Substitutions in an antibody Fv against an antibiotic biosynthesis monooxygenase

Target, an antibiotic biosynthesis monooxygenase from Actinomycetota: MIIVAGHLTVAAHDRANYLDSCRDVVSRARSASGCIEYALGADLLEPDRINVLEMWTTRSALDDFRGDGPVDDLTARILAIDVREFECERS

Starting Fv, numbered sequentially along each chain: VH: QVQLVQSGAEVKKPGASVKVSCKASGYTKSLDYIHWVRQAPGQGLEWMGRINLNGSIIKYAPRLQDRVTMTRDTSTSTVYMELSSLRSEDTAVYYCARELYLIFYYIGGLDYWGQGTTVTVSS VL: DVVMTQSPLSLPVTLGQPASISCKSSQSLLRSNGNTSLNWFQQRPGQSPRRLIYKASNRASGVPDRFSGSGSGTDFTLKISRVEAEDVGVYYCMQYREDPYTFGQGTRLEIK

Folding the sequences together gives this model.
């Protein structure tokens, strides 16, 4: 199982519009084979922060989902990324 | 622009260990992977494994998994590859190489390579 | 392991003439998203490998347009439309569809 967790930083005035632009990515992720969890959320306290949580059954499932994603302005509008990946065993 | 700078050449005896460093600088992302690939004199390329710059994911080539250890120091964006129980056939140039991995986008493959570290194992 | 087989292993070419290098994989490199997990690298004498092509057919940034990649599934080709003196070196294909990542044996390109 792969866990992806952390946060993104965007312009504070752009965060709401940015999250609206992410609706299709989140919907596609949640419908993708091997996706257990996919969430992007506005941080409660920091106006420029978006919290990230993803859970995938396999690395291949995650790679396939990302490999055909659009590289449009969603990536370009990110000012900073502090997101980490972990491989976990269920126990 | 990404740069991968490796530690200097090493001369070792059979049975010893070697630890090679790779420091990443420039445009690197928290999800990126550093791979290790080696090349014996006059030979082709052999993948040894990968480690992500942040997080806990490490994968080793099955043929080397008993002898290779990869570690990282996230504060300096440096990864290390240690190969133990050295044999003469481990004489090679050892490269680190980056695999770009973005939160929404993954194309894969090895885009930037370090300058290489020559390891000579001789008795 | 996915076996990568290159041909020819030695390729002498006259300056200004085309060159073609074949790479075959023992398994399909096609992913479920339609991408093909194949790189081509150039290694000039005394240098580190340099990525030329990613996803089988996409030229990397800064690579001259005389280089092109084609193929899908298990059969791949690297073409150089007009060989220049600076193209001397060894060319490798690599699959990254599954672990371990594996390379072809290399094709040594030389000027006649």
């Amino acid at each position: 199982m792969i866990i992806v967790a952390g946060h993104l930083t965007v312009a504070a005035h752009d965060r709401a519009n940015y999250l609206d632009s992410c609706r299709d990515v989140v919907s596609r992720a949640r419908s993708a084979s091997g996706c257990i969890e996919y969430a992007l959320g506005a941080d409660l306290l920091e106006p420029d922060r978006i919290n990230v949580l993803e859970m995938w059954t396999t690395r291949s499932a995650l790679d396939d989902f990302r490999g055909d994603g659009p590289v449009d302005d969603l990536t370009a509008r990110i000012l900073a990324i502090d997101v980490r990946e972990f491989e976990c065993e269920r126990s | 622009q990404v740069q991968l700078v490796q530690s200097g050449a090493e001369v070792k005896k059979p049975g010893a260990s070697v630890k090679v460093s790779c420091k990443a600088s420039g445009y690197t992302k928290s999800l990126d992977y550093i791979h290790w690939v080696r090349q014996a004199p006059g030979q082709g390329l052999e993948w040894m494994g990968r480690i992500n710059l942040n997080g806990s994911i490490i994968k080793y080539a099955p043929r080397l998994q008993d002898r290779v250890t990869m570690t990282r120091d996230t504060s300096t964006s440096t990864v290390y590859m240690e190969l133990s129980s050295l044999r003469s056939e481990d004489t090679a140039v050892y490269y680190c190489a980056r695999e770009l991995y973005l939160i929404f986008y993954y194309i894969g493959g090895l885009d930037y390579w370090g300058q290489g570290t020559t390891v000579t194992v001789s008795s | 392991d996915v076996v990568m087989t290159q041909s020819p292993l030695s390729l002498p070419v006259t300056l200004g003439q085309p060159a073609s290098i074949s790479c075959k994989s023992s398994q399909s490199l096609l992913r479920s998203n339609g991408n093909t997990s194949l790189n081509w690298f150039q290694q000039r004498p005394g240098q580190s490998p340099r990525r030329l092509i990613y996803k089988a057919s996409n030229r990397a940034s800064g690579v001259p347009d005389r280089f092109s990649g084609s193929g899908s599934g298990t059969d791949f080709t690297l073409k150089i439309s007009r060989v220049e003196a600076e193209d001397v070196g060894v060319y490798y294909c690599m699959q990254y569809r599954e672990d371990p990542y594996t390379f072809g044996q290399g094709t040594r390109l030389e000027i006649k």

All structures and binding outcomes described here were computed predictions rather than measurements.

(1) The first mutant combined heavy-chain N52D and Y101F. N52 had only grazed target E85, whereas Y101 had hydrogen-bonded to target R59 and D63 and lain against both, along with L62, R66 and E85. The pair seemed to leave predicted affinity about where it was, and the starting Fv remained the parent sequence. D52 still grazed target E85, while F101 kept only marginal contacts. The tyrosine's hydrogen bonds may therefore have been dispensable, unless N52D offset their loss.

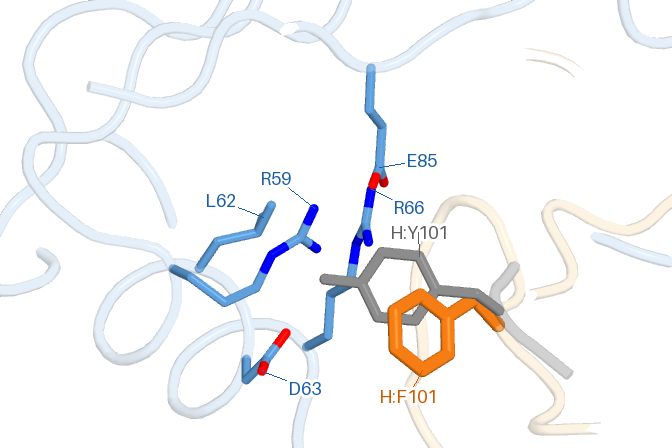
Heavy-chain Y101F, with the old side chain in gray, the new one in orange and target R59, L62, D63, R66 and E85 in blue. Throughout, dashed lines are the polar contacts of just the one model drawn; the text counts only contacts that most of the models share.

(2) Heavy-chain Y105T replaced a CDR-H3 tyrosine that had rested against target V71. The substitution left the modelled hold tighter than that of the parent sequence and was carried forward. T105 merely brushed target R66, P70 and V71, so no added contact explained the gain. A small polar side chain may have fitted more easily beside this glycine-rich target loop.

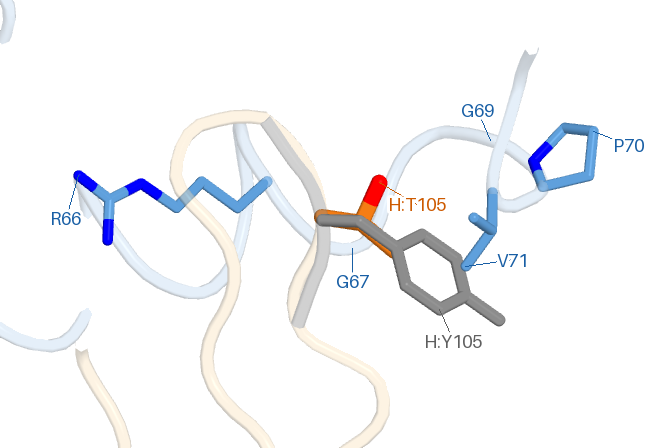
Heavy-chain Y105T beside target R66, G67, G69, P70 and V71.

(3) Light-chain R31K altered a CDR-L1 arginine that had hydrogen-bonded to target S60 and formed salt bridges with D63 and D64. With this substitution, the Fv was expected to bind less tightly, and the parent sequence was kept. K31 retained only the bridge to target D64. Charge alone was apparently insufficient, since arginine's broad guanidinium group can span several partners more readily than lysine's single amine.

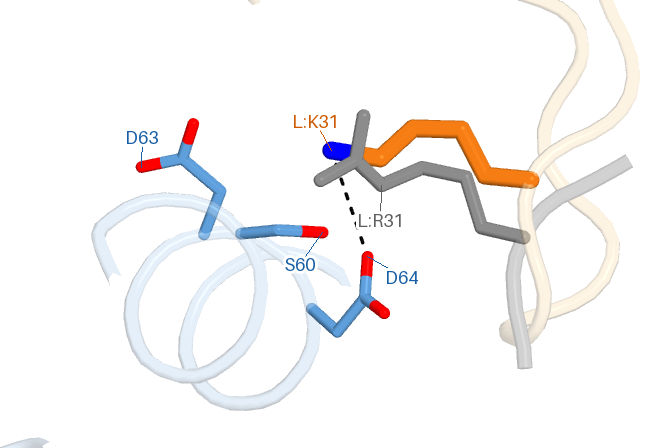
Light-chain R31K beside target S60, D63 and D64.

(4) Heavy-chain F104V was paired with light-chain R97Y. F104, in CDR-H3, had nestled among target V25, L40 and L74, while R97 had scarcely reached target S60. The pair amounted to a large downgrade in predicted binding and was dropped. The mutant could not be placed reliably on the target. Valine may have been too short to reach the hydrophobic patch, although the two effects were not separated.

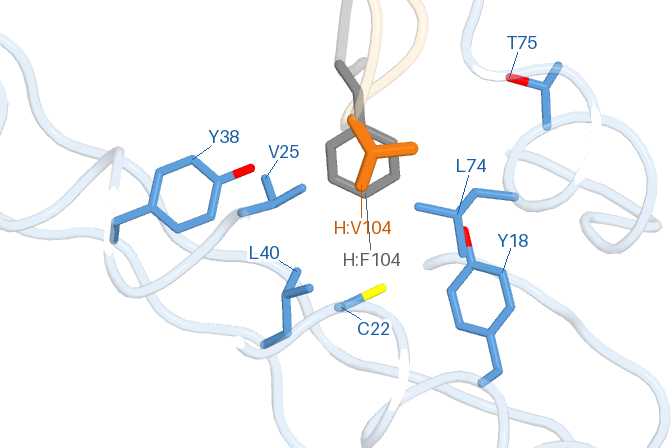
Heavy-chain F104V with target residues including V25, L40 and L74.

(5) Heavy-chain L53K and S56T both lay in CDR-H2. L53 had made no consistent contact, while S56 had shared a backbone hydrogen bond with target E85 and leaned on F86. Together they appeared to raise predicted affinity, and both joined the parent sequence. K53 also lacked a steady partner, and T56 engaged the same two target residues. Elsewhere, heavy-chain N54 gained a hydrogen bond to the target E85 backbone and heavy-chain K29 met target I78, although heavy-chain R50 approached the like-charged target R59. The loop may have settled better along the target strand, through either substitution or both.

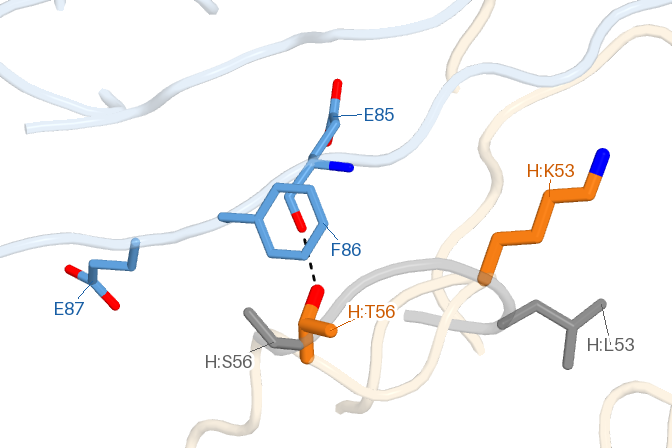
Heavy-chain S56T and L53K with target E85, F86 and E87.

(6) Light-chain K55R changed a CDR-L2 lysine that had no persistent target contact. The computed hold stayed much as it was, and the substitution was not retained. R55 formed a hydrogen bond to the backbone of target G67, perhaps gaining too little to outweigh the cost of ordering a long side chain.

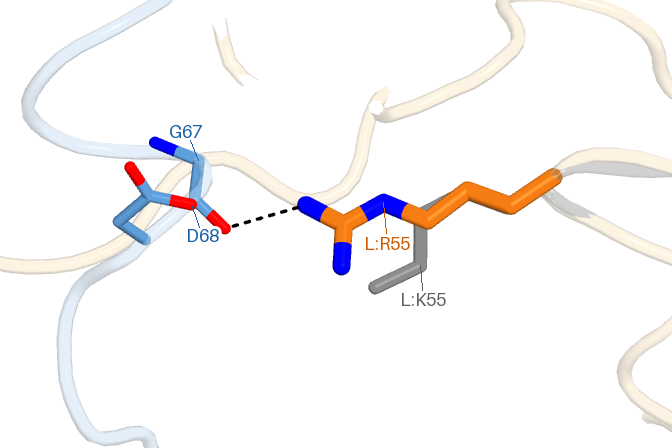
Light-chain K55R beside target G67 and D68.

(7) Heavy-chain I57T accompanied light-chain R97L. I57 had lain across target E85, F86 and E87, and R97 had grazed target S60. With both substitutions, weaker binding was expected, and neither was kept. T57 exchanged that packing for a hydrogen bond to the target E85 backbone, and L97 found no steady partner. The salt bridge from heavy-chain E99 to target R59 also disappeared. Reduced nonpolar coverage of the strand was a plausible cause, though R97L may have contributed.

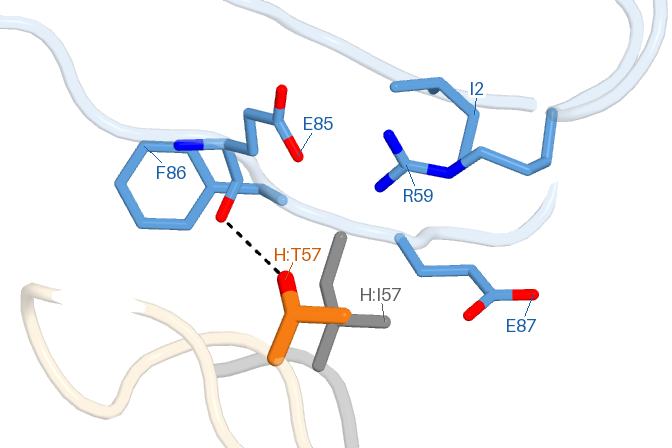
Heavy-chain I57T with target I2, R59, E85, F86 and E87.

(8) Heavy-chain F104E replaced the ring that had contacted target V25, L40 and L74. It was predicted to be a severe downgrade to binding and was discarded. E104 lay against target P70 instead, having lost all three contacts. This single substitution suggested that the patch needed a nonpolar occupant, as burying an unpaired carboxylate is costly.

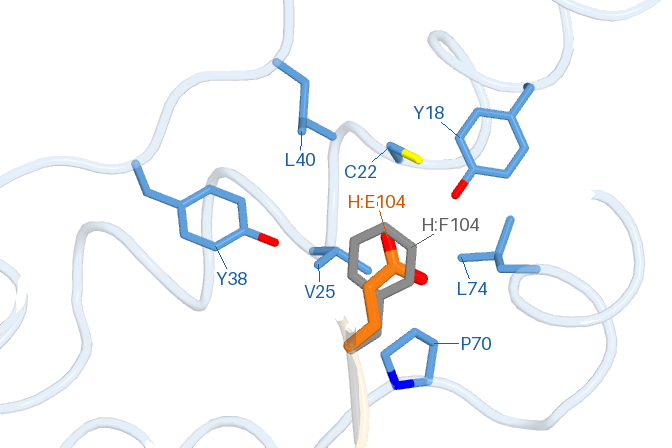
Heavy-chain F104E with target residues including V25, L40, P70 and L74.

(9) Heavy-chain Y33F was combined with light-chain Y101R. Both tyrosines had lightly touched target R59, and Y33 had also brushed target E85. The pair seemed to leave computed affinity essentially unchanged, so the parent sequence stood. F33 settled against target R59, and light-chain R101 made no stable contact. Heavy-chain L102 gained packing with target T75, while heavy-chain E99 lost its bridge to target R59, so gains and losses may have cancelled.

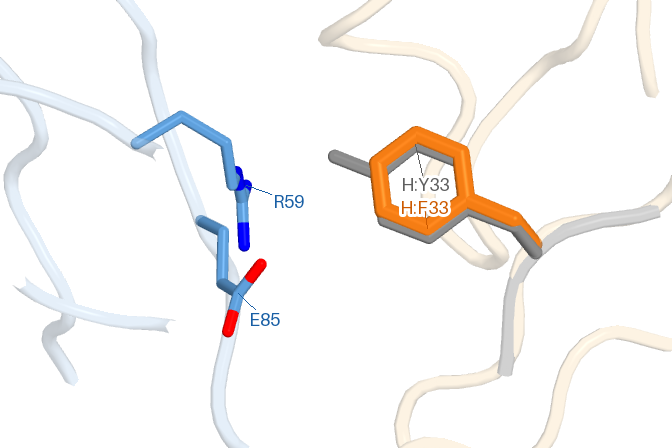
Heavy-chain Y33F beside target R59 and E85.

(10) Heavy-chain I57F and K59Y placed two aromatic residues in CDR-H2. I57 had covered target E85 to E87, and K59 had formed a salt bridge with target E87. The predicted hold was looser than that of the parent sequence, and the pair was set aside. F57 extended its packing to target I2 and R59, but Y59 hardly reached target E87. Heavy-chain N52 and N54 lost their hydrogen bonds to the target E85 backbone, and heavy-chain E99 lost its salt bridge. The extra packing probably failed to repay these polar losses.

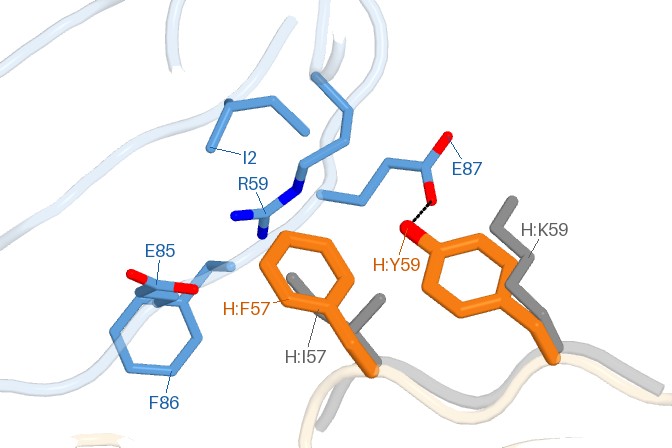
Heavy-chain I57F and K59Y with target I2, R59, E85, F86 and E87.

(11) Heavy-chain K29P came with light-chain R31F. K29 had hydrogen-bonded to the target I78 backbone and lain against I78 and L79, while R31 had formed a salt bridge with target D64. With these substitutions, the Fv was expected to bind far less tightly, and both were rejected. No dependable arrangement of the complex emerged. Proline may have distorted CDR-H1, and phenylalanine could not pair with an aspartate, so either could have been responsible.

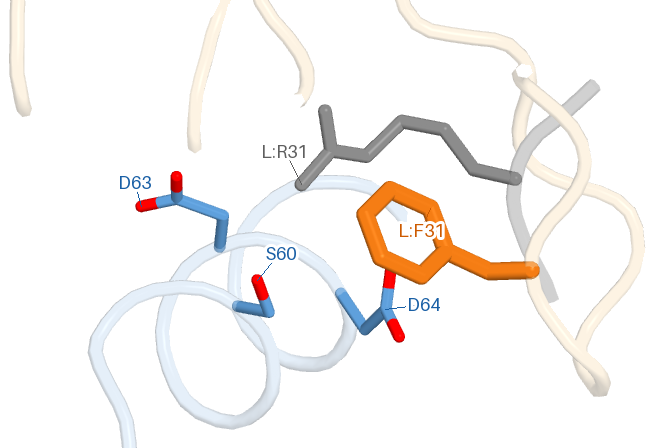
Light-chain R31F with target S60, D63 and D64.

(12) Heavy-chain T28S and I107P altered peripheral positions. T28 had grazed target I81, and I107 had made no lasting contact. The pair represented an upgrade in modelled binding and entered the parent sequence. S28 still grazed target I81, and P107 just reached target G67. Heavy-chain L102 gained a backbone hydrogen bond to target R66 and heavy-chain L31 gained packing with target E85, while heavy-chain Y101 lost packing with target D63. Proline may have steadied CDR-H3 in a favorable shape, but its effect was not isolated.

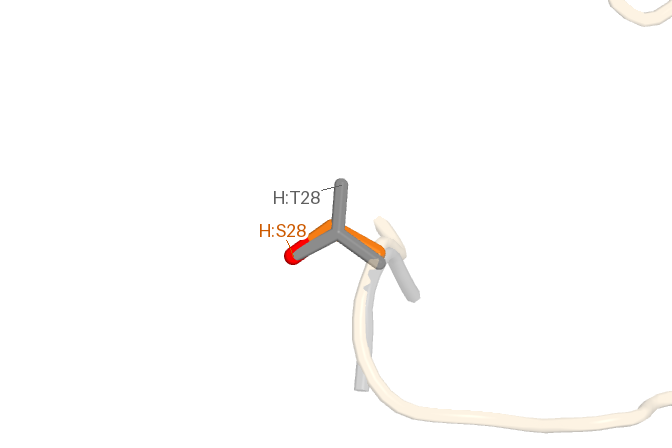
Heavy-chain T28S, with no target residue near enough to be drawn.

(13) Heavy-chain L102I changed the CDR-H3 residue whose backbone had hydrogen-bonded to target R66. The substitution appeared to leave predicted affinity much lower and was not adopted. I102 lost that bond and only skimmed target R66 and T75. Isoleucine branches closer to the backbone than leucine, which may have disturbed the loop despite their equal size.

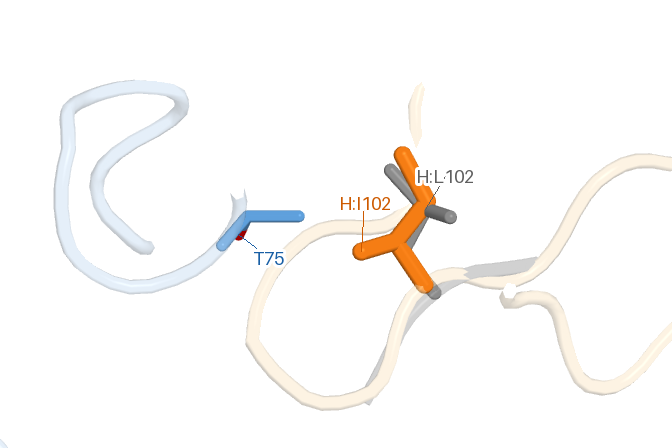
Heavy-chain L102I beside target T75.

(14) Heavy-chain F104W was paired with light-chain N35R. F104 had sat against target V25, L40 and L74, and N35 had hydrogen-bonded to target D68. The modelled hold became far looser than that of the parent sequence, which was retained. W104 kept those contacts, added target C22 and T75, and hydrogen-bonded to target Y18. R35 moved to target G67, and heavy-chain L31 lost its packing with target E85. The contacts did not readily explain so large a decline. Crowding by tryptophan or loss of the bond to target D68 may have contributed.

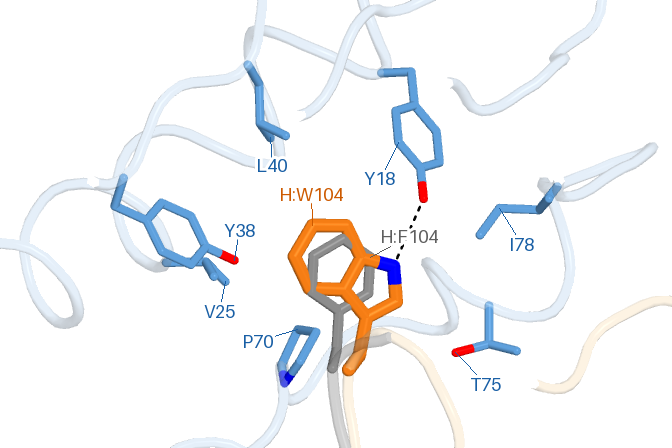
Heavy-chain F104W with target residues including Y18, V25, L40 and T75.

(15) Heavy-chain Y33Q accompanied light-chain R31Y. Y33 had rested on target R59 and hydrogen-bonded to it, while R31 had engaged target S60, D63 and D64. With this pair, much weaker binding was expected, and the mutant was dropped. Its position on the target was too uncertain for contacts to be assigned. The result fitted a need for arginine at light-chain position 31, although losing the heavy-chain ring may also have mattered.

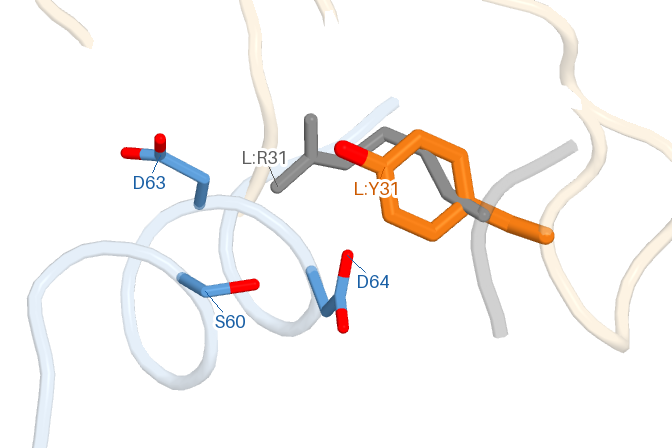
Light-chain R31Y, laid onto the pose of the parent sequence, with target S60, D63 and D64.

(16) Heavy-chain L102A and T105S shortened two CDR-H3 side chains. L102 had made a backbone hydrogen bond to target R66, and T105 had rested on target D68. The pair counted as a downgrade in predicted binding and was not kept. A102 preserved the bond, but S105 only brushed target R66 and G69. The lost threonine packing, or weaker support of the loop by alanine, may have been the cause.

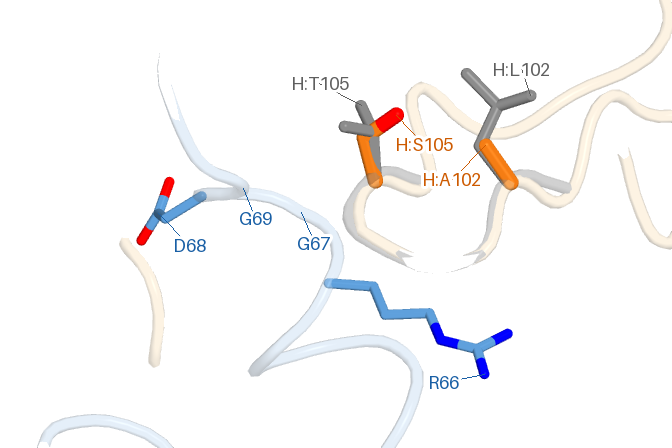
Heavy-chain T105S and L102A with target R66, G67, D68 and G69.

The best design overall was mutant 12, carrying heavy-chain T28S, L53K, S56T, Y105T and I107P with an unchanged light chain. It was predicted to bind far better than the starting Fv, through a confidently modelled interface.

Final sequence: VH: QVQLVQSGAEVKKPGASVKVSCKASGYSKSLDYIHWVRQAPGQGLEWMGRINKNGTIIKYAPRLQDRVTMTRDTSTSTVYMELSSLRSEDTAVYYCARELYLIFTYPGGLDYWGQGTTVTVSS VL: DVVMTQSPLSLPVTLGQPASISCKSSQSLLRSNGNTSLNWFQQRPGQSPRRLIYKASNRASGVPDRFSGSGSGTDFTLKISRVEAEDVGVYYCMQYREDPYTFGQGTRLEIK

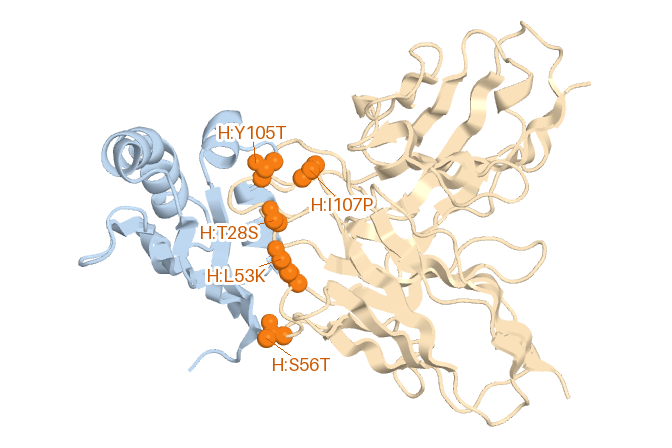
The final complex, with the target in pale blue, the Fv in pale orange and side chains that differed from the start as orange spheres.

The predictions favored a binder that engaged three target regions. The hydrophobic patch at V25, L40 and L74 was best served by phenylalanine at heavy-chain 104. The acidic pair D63 and D64 preferred arginine at light-chain 31, even over lysine. The strand from E85 to E87 was matched by hydrogen bonds from heavy-chain N52, N54 and T56, nonpolar packing from heavy-chain I57 and a salt bridge from heavy-chain K59.

Near target R66 and the following loop, the predictions favored leucine at heavy-chain 102, threonine over tyrosine at 105 and possibly proline at 107. They argued against a negative charge at heavy-chain 104, branching near the backbone at 102 and, on evidence from paired substitutions only, resizing heavy-chain 57 or 104. Predicted gains came from adjusting residues around these anchors, and added contacts alone did not ensure improvement.